Side-chain swaps in a minibinder against an Immunity protein 35 domain

The target is an Immunity protein 35 domain-containing protein from Catenulispora sp.

Target sequence: MPLETALPLDPAAPAAVLPPGAERESVLSYLRSAAQILITTAKAPDVFAAEAGDIVPMGLRSDGAWVWTDAHGYYLDRYGIVTDQAFLEHIRRREYVCAQLDTEACAAVLDQFYTAGEAI

Starting binder, a 66-residue minibinder: MSKKFLEKIKKIIKAFLRYVKGGGELPSYDAITYVDGKAYPPHVIVLKENDEIIVIALKNVYEIKQ

Co-folded model of the target and the binder:
């Protein structure tokens, strides 16, 4: 199965929002419980609150089928923003149960991630 | 460190920056950040490869790739 990457926030596009409630919490737990395939100390500004400084984390996570960033969890947690509807549907199809990757699987996903980046 | 491994690391960093830069410019520096309870300087990538932890300073790579 090809590896998918969740669309990052596009500040110029309308954003879908999950309202506060059980689904937002379940998706957030899914995003934040997954294995880290790339850990970074790099942070970005919050595009809606740049005065807060560089506070948005940018590490990469995966459940084996999708890759996303810790920024996805940040914007969901603070604003309810969902940037990729297909990714949300994937999480729903998983019934909010995130597959956990061991070290070997994380390395394999990272290899797929950067190899796909080389292709057109 | 081998030439092959270094080329792999450059490709990983390039793919990462392409993915995150799609949302704009990466800022910046000067805070210590904690990963798994260990302190790291800002703007590093921490990779786990065969149970080894490899720390790469993004500042040097980012400046070269720009």

All structures and outcomes here are predictions from a structural model, plausible but untested by experiment.

Round 1 pairs p.Phe16Val, in the binder's first helix, with p.Ile45Lys, in its second strand. This form is predicted to grip the target less tightly than the starting binder. Neither can be placed reliably on the target, so contacts offer no explanation. The starting sequence remains the working design.

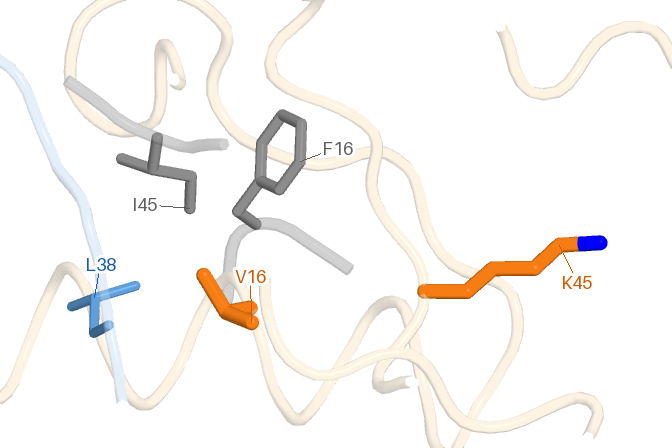
The p.Phe16Val and p.Ile45Lys swaps with target Leu38, the old binder laid onto the new pose; in all close-ups, old side chains are gray, new ones orange and target residues blue. Only one of the repeated predictions is pictured each time, with dashes for its possible hydrogen bonds; the discussion ignores those that don't recur across predictions.

In round 2, the binder bearing the loop swap p.Pro27Glu is predicted to outperform the working design, and it takes over. The model now settles on a pose, although the new glutamate makes no lasting contact with the target. Removing proline's rigid ring may let the loop adopt a more suitable shape.

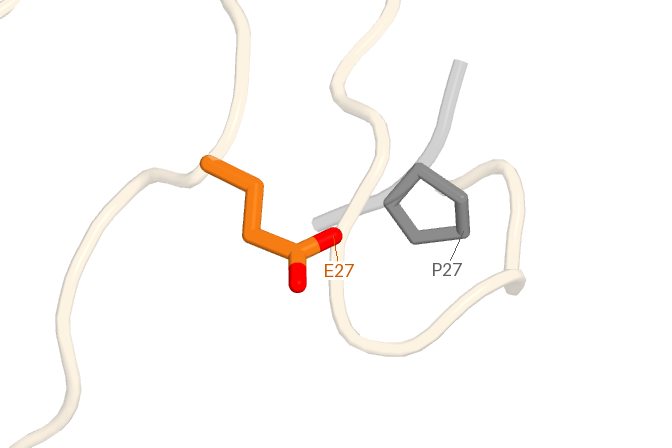
The p.Pro27Glu swap, with the old binder laid onto the new pose and no target residue close enough to draw.

Round 3 assesses p.Ala15Met in the first helix, and computed binding is weaker than the working design's. The alanine rests against target Phe113 and Tyr114, whereas with methionine the pose becomes uncertain. The helix probably lies too close to these rings to admit a long side chain. Alanine stays.

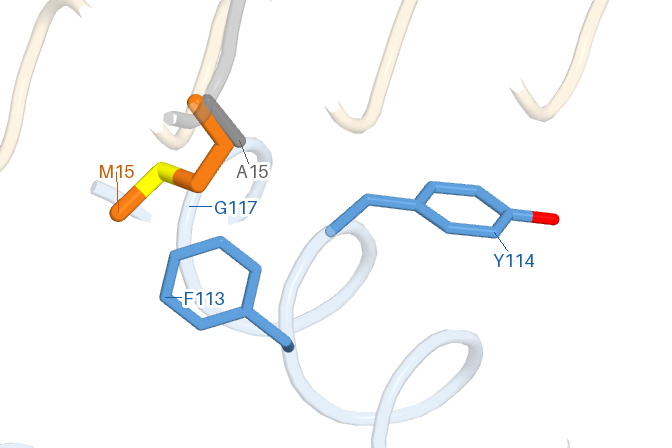
The p.Ala15Met swap with target Phe113, Tyr114 and Gly117.

For round 4's p.Lys59Phe variant, altered in the third strand, predicted binding is essentially unchanged. The lysine has no stable contact, while the phenylalanine lies against target Ala107 and Leu110, and binder Val55 now meets target Thr41. Extra nonpolar contact does not always bring a gain, and the swap is left behind.

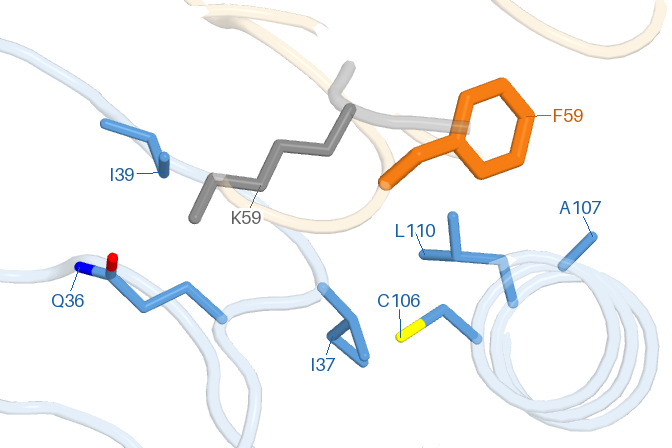
The p.Lys59Phe swap with target Gln36, Ile37, Ile39, Cys106, Ala107 and Leu110.

Round 5 combines p.Tyr19Asn in the first helix with p.Ala57Ile in the third strand. The variant is predicted to bind far worse, and it is dropped. Binder Tyr19 nestles among target Thr5, Leu60, Trp68, Thr69 and Phe113 and hydrogen-bonds to the backbone of target Ala6 and Val67. Binder Ala57 pairs its backbone with that of target Ile39. After the swaps, no dependable pose remains. Asparagine seems too short and polar to replace the tyrosine, but the isoleucine may share the blame.

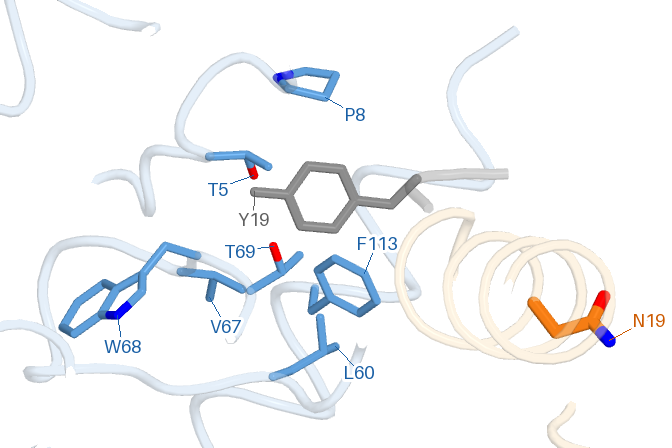
The p.Tyr19Asn swap with target Thr5, Pro8, Leu60, Val67, Trp68, Thr69 and Phe113, the variant laid onto the earlier design's pose.

The p.Ala57Val form in round 6 is predicted to grip more tightly and becomes the working design. The backbone hydrogen bond to target Ile39 persists. Elsewhere, binder Arg18 bonds to the backbone of target Ile120, and binder Val55 and Lys59 meet target Thr41 and Gln36, respectively. Valine favors strands and may steady this one. So does isoleucine, which casts more suspicion on the tyrosine's removal in round 5, though isoleucine's extra bulk could matter.

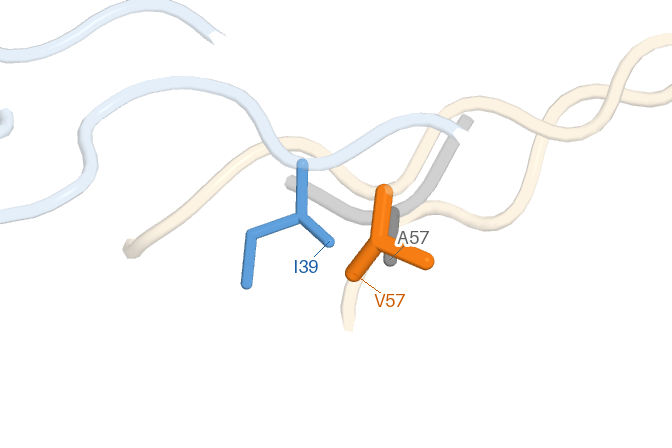
The p.Ala57Val swap with target Ile39.

Round 7's binder, bearing the loop swaps p.Gly23Arg and p.Leu26Glu, underperforms the working design in the model and is set aside. Neither position holds a contact before or after, but binder Tyr19 loses its hydrogen bond to the backbone of target Val67. The altered loop may disturb the neighboring helix.

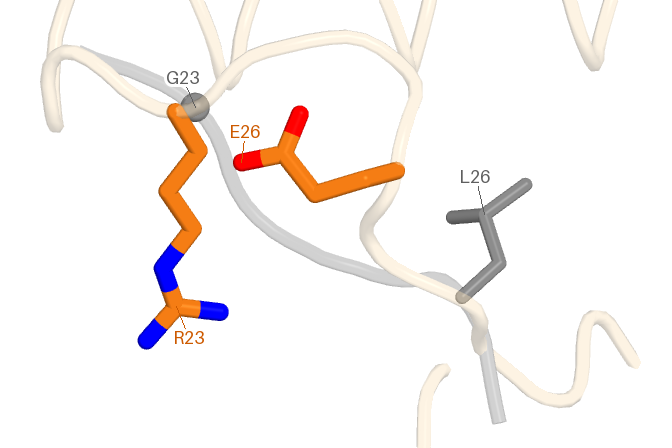
The p.Gly23Arg and p.Leu26Glu swaps, with no target residue near enough to show.

Round 8 brings together p.Phe16Trp in the first helix, p.Gly23Arg in the loop, p.Pro41Phe in the second strand and p.Val55Glu in the third. Predicted binding is stronger, and all four are kept. Like the old phenylalanine, the tryptophan lies against target Leu38, Met58 and Leu60, but it also reaches target Thr40 and hydrogen-bonds to the backbone of target Met58. Its larger ring, with an NH donor, appears well suited to this mostly nonpolar patch. Binder Arg23 now touches target Pro45, and binder position 41 stays clear of the target.

The pose also shifts. Binder position 55 gives up its contacts with target Thr40 and Thr41, while binder Tyr19, Val20 and Tyr29 pick up target Pro8, Thr69 and Ala42, respectively. Binder Arg18 loses its backbone partners on the target, and binder Glu52 escapes the like charge of target Asp54. No single swap can claim the gain.

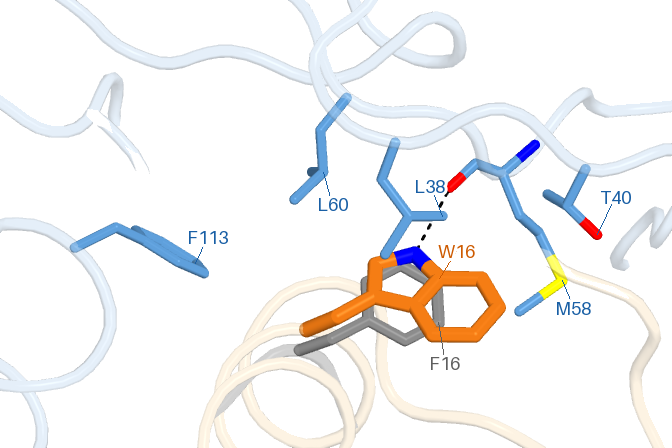
The p.Phe16Trp swap with target Leu38, Thr40, Met58, Leu60 and Phe113.

With p.Leu26Glu alone in round 9, predicted binding stays about level. Neither leucine nor glutamate engages the target from this loop position, so there is little to gain or lose. The working design keeps its leucine.

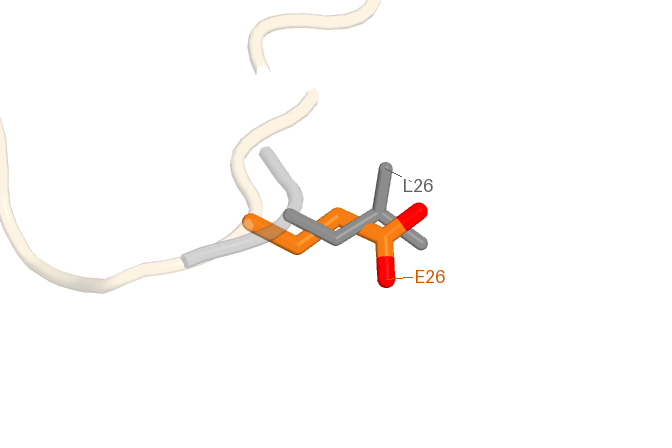
The p.Leu26Glu swap, with no target residue within drawing range.

Round 10's variant, with p.Gly24Ile in the loop and p.Ile53Glu in the third strand, is predicted to bind far worse and is discarded. Neither original residue has a steady hold on the target, yet the pose becomes unreliable. Lost contacts cannot explain this. Replacing a flexible glycine, or putting a charge in place of a nonpolar strand residue, could upset the binder's own fold.

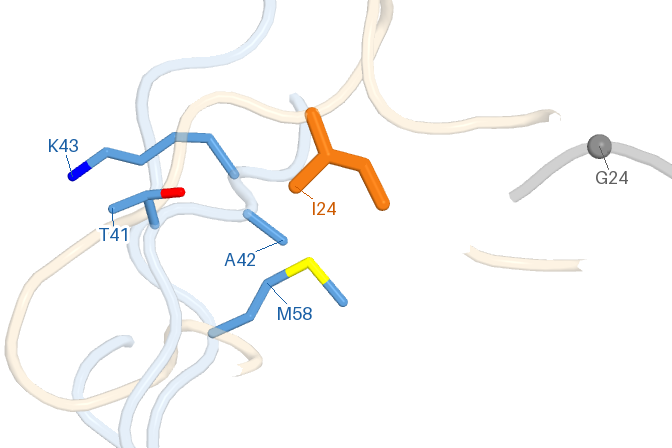
The p.Gly24Ile swap with target Thr41, Ala42, Lys43 and Met58, the variant laid onto the earlier design's pose.

In round 11, the form with the loop swaps p.Gly24Ile and p.Glu25Arg is predicted to grip more tightly, and both carry forward. These positions previously contributed no contact. The isoleucine now covers target Ala42 and Met58, while the arginine lies along target Pro45 and forms a salt bridge with target Asp54, which the old glutamate would tend to repel. Binder Arg18 bonds to the backbone of target Gly117 and binder Lys21 reaches target Pro8, although binder Val20, Arg23 and Ala31 each shed some packing. Since isoleucine fits here, p.Ile53Glu is the likelier culprit in round 10.

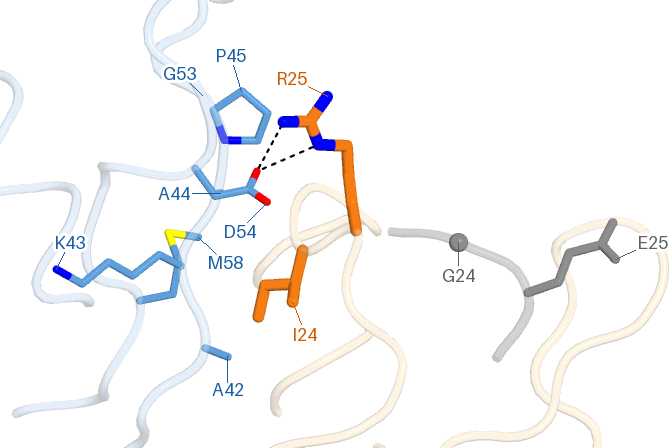
The p.Gly24Ile and p.Glu25Arg swaps with target Ala42, Lys43, Ala44, Pro45, Gly53, Asp54 and Met58, the old binder laid onto the new pose.

Round 12 returns to p.Leu26Glu, and the binder bearing it is predicted to outperform the working design, so it is adopted. Where leucine makes no contact, glutamate now hydrogen-bonds to the backbone of target Lys43, apparently outweighing the nearby negative charge of target Asp54. The same swap was neutral in round 9. Its remodelled neighbors have probably brought it within reach, showing how a swap's value can depend on its surroundings.

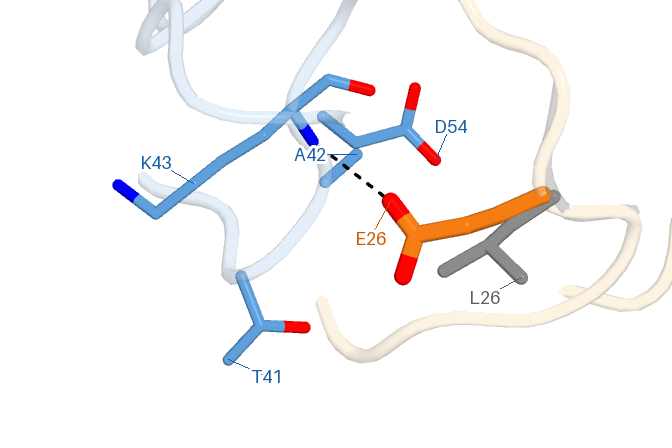
The p.Leu26Glu swap with target Thr41, Ala42, Lys43 and Asp54.

Round 13 assesses p.Trp16Val with p.Val57Pro, and computed binding is far weaker. The tryptophan spans target Leu38, Thr40, Ala42, Met58 and Leu60 and bonds to the backbone of target Met58, while binder Val57 no longer touches the target steadily. The variant has no trustworthy pose. Valine probably leaves the tryptophan's patch unfilled, but proline, lacking a backbone NH, could also break the third strand. Neither swap is kept.

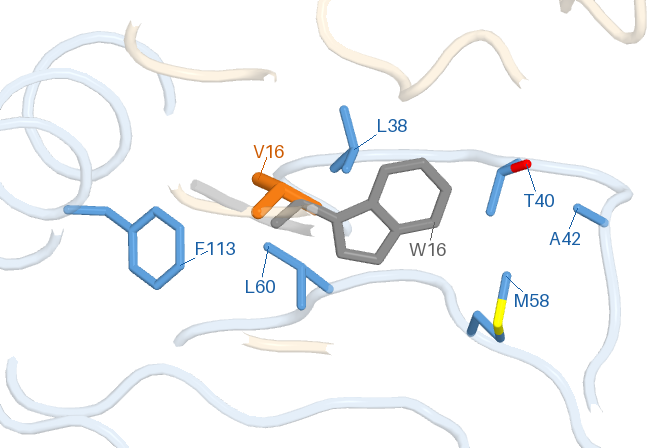
The p.Trp16Val swap with target Leu38, Thr40, Ala42, Met58, Leu60 and Phe113.

For p.Asn50Asp in round 14, binding is expected to stay much the same. This loop position makes no lasting contact with either residue, so the added charge has no evident partner on the target. The asparagine remains.

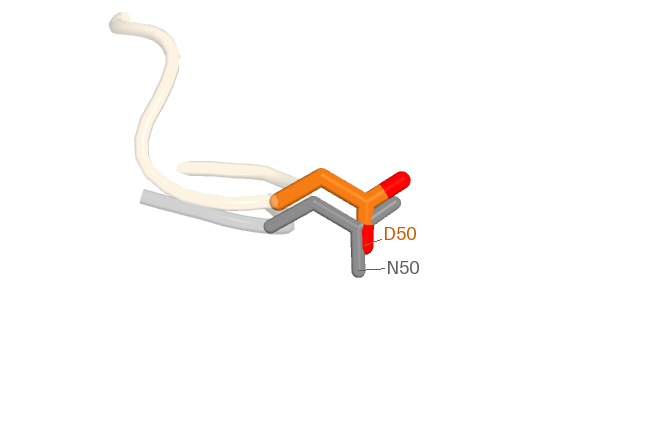
The p.Asn50Asp swap, with no target residue close enough to appear.

Round 15's variant, with p.Tyr29Phe in the first strand and p.Pro42Ala in the second, is predicted to bind better and becomes the working design. The ring at binder position 29 meets target Ala42 with or without its hydroxyl, and binder position 42 stays out of contact. The contacts leave the gain unexplained, though a strand freed of proline may fold more regularly.

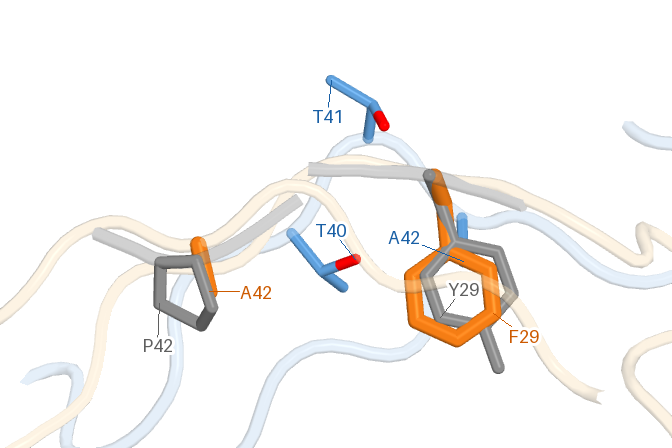
The p.Tyr29Phe and p.Pro42Ala swaps with target Thr40, Thr41 and Ala42.

In round 16, the form with p.Asp30Asn and p.Ile32Thr, both in the first strand, is predicted to grip about as tightly and is not taken up. Binder position 30 keeps its backbone hydrogen bonds to target Thr40 and Thr41, and binder position 32 keeps its pairing with target Ile39, though binder Trp16 slips off target Ala42. These bonds use the binder's main chain, which likely explains why the side chains can change.

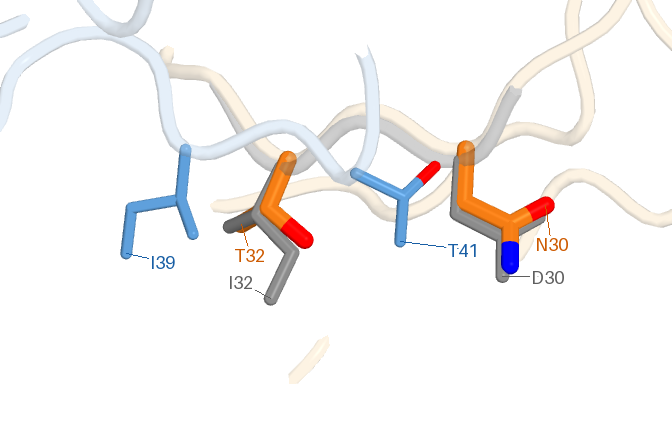
The p.Asp30Asn and p.Ile32Thr swaps with target Ile39 and Thr41.

The binder bearing p.Lys38Arg in round 17 performs like the working design in the model. From the second strand, both positively charged side chains only graze target Thr103, so little changes. Lysine is retained.

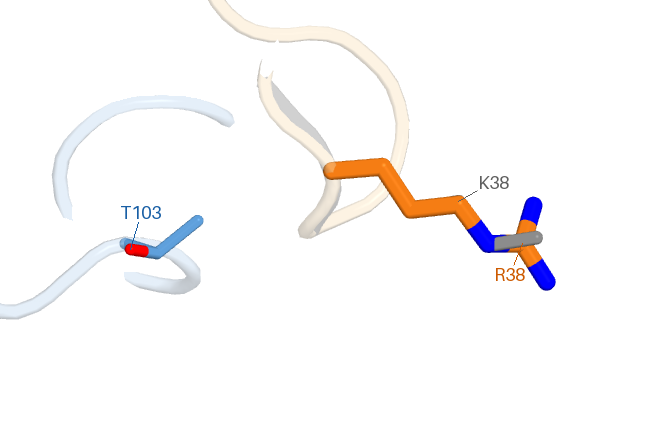
The p.Lys38Arg swap with target Thr103.

Round 18 assesses p.Arg25Asn, and predicted binding is on par with the working design, which keeps its arginine. The asparagine loses both the packing against target Pro45 and the salt bridge to target Asp54. Exposed salt bridges often add little because water competes for the charges. The gain in round 11 may therefore owe more to the isoleucine, or to removing the glutamate.

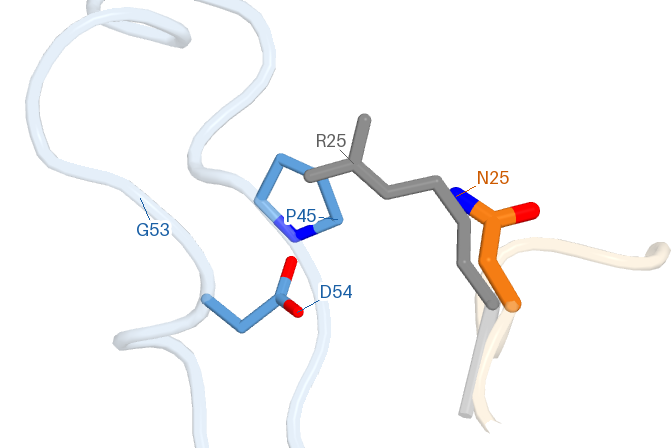
The p.Arg25Asn swap with target Pro45, Gly53 and Asp54.

For round 19's p.Phe5Lys and p.Val20Leu, both in the first helix, predicted binding is about unchanged, and neither is kept. Binder position 5 remains off the interface, and leucine meets target Met58 as valine does. Binder Arg23 trades packing on target Pro11 for a hydrogen bond to the backbone of target Leu9, while binder Lys8 and Trp16 lose touch with target Tyr114 and Ala42, respectively. These rearrangements seem to have little net effect.

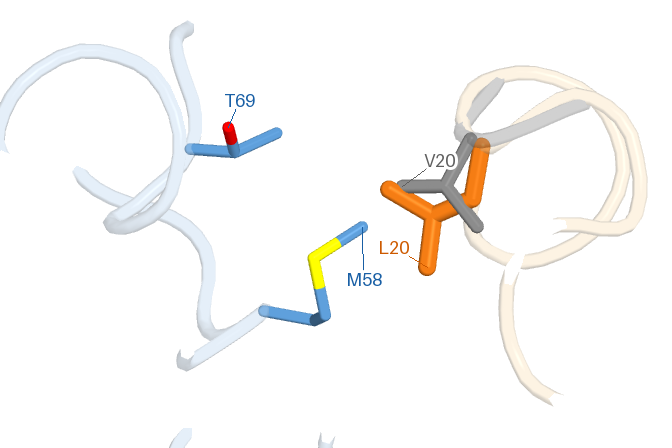
The p.Val20Leu swap with target Met58 and Thr69.

The best design overall is the one from round 15, with a confidently modelled interface and far better predicted binding than the start. It carries p.Phe16Trp, p.Gly23Arg, p.Gly24Ile, p.Glu25Arg, p.Leu26Glu, p.Pro27Glu, p.Tyr29Phe, p.Pro41Phe, p.Pro42Ala, p.Val55Glu and p.Ala57Val.

Final sequence: MSKKFLEKIKKIIKAWLRYVKGRIREESFDAITYVDGKAYFAHVIVLKENDEIIEIVLKNVYEIKQ

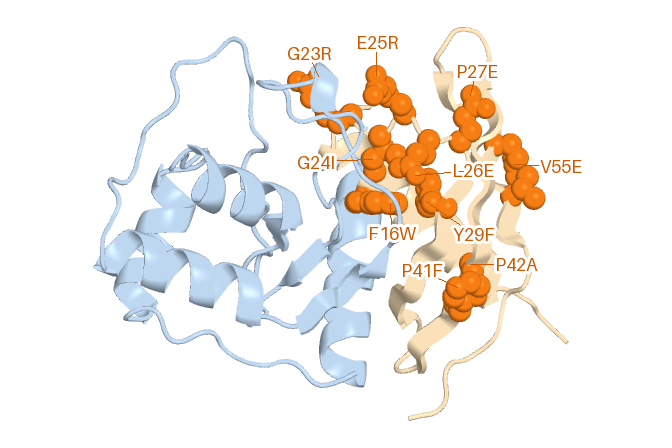
The whole final complex, with the target pale blue, the binder pale orange and side chains that differ from the start as orange spheres.

For this target, the predictions favor a helix with large aromatic side chains that both pack and hydrogen-bond: binder Trp16 over target Leu38, Met58 and Leu60, and binder Tyr19 beside target Trp68 and Phe113. Binder position 15 is best kept small against target Phe113 and Tyr114. Nearby, binder Ile12 covers target Leu110 and Tyr114, and binder Lys11 forms a salt bridge with target Glu118, though neither was varied.

They also favor a binder strand whose backbone, at positions 30 and 32, pairs with target Ile39 to Thr41, flanked by binder Phe29 on target Ala42 and binder Tyr34 against target Ile37 and Leu110. In the binder's loop, a nonpolar residue at 24 suits target Ala42 and Met58, and glutamate at 26 helps once it can reach the backbone of target Lys43. The arginine at binder position 25 appears optional.

In the binder, the predictions argue against methionine at 15 and proline at 27. They also caution against shrinking 16 or 19, putting a charge at 53 or placing proline at 57, though each of those was tried only alongside another swap.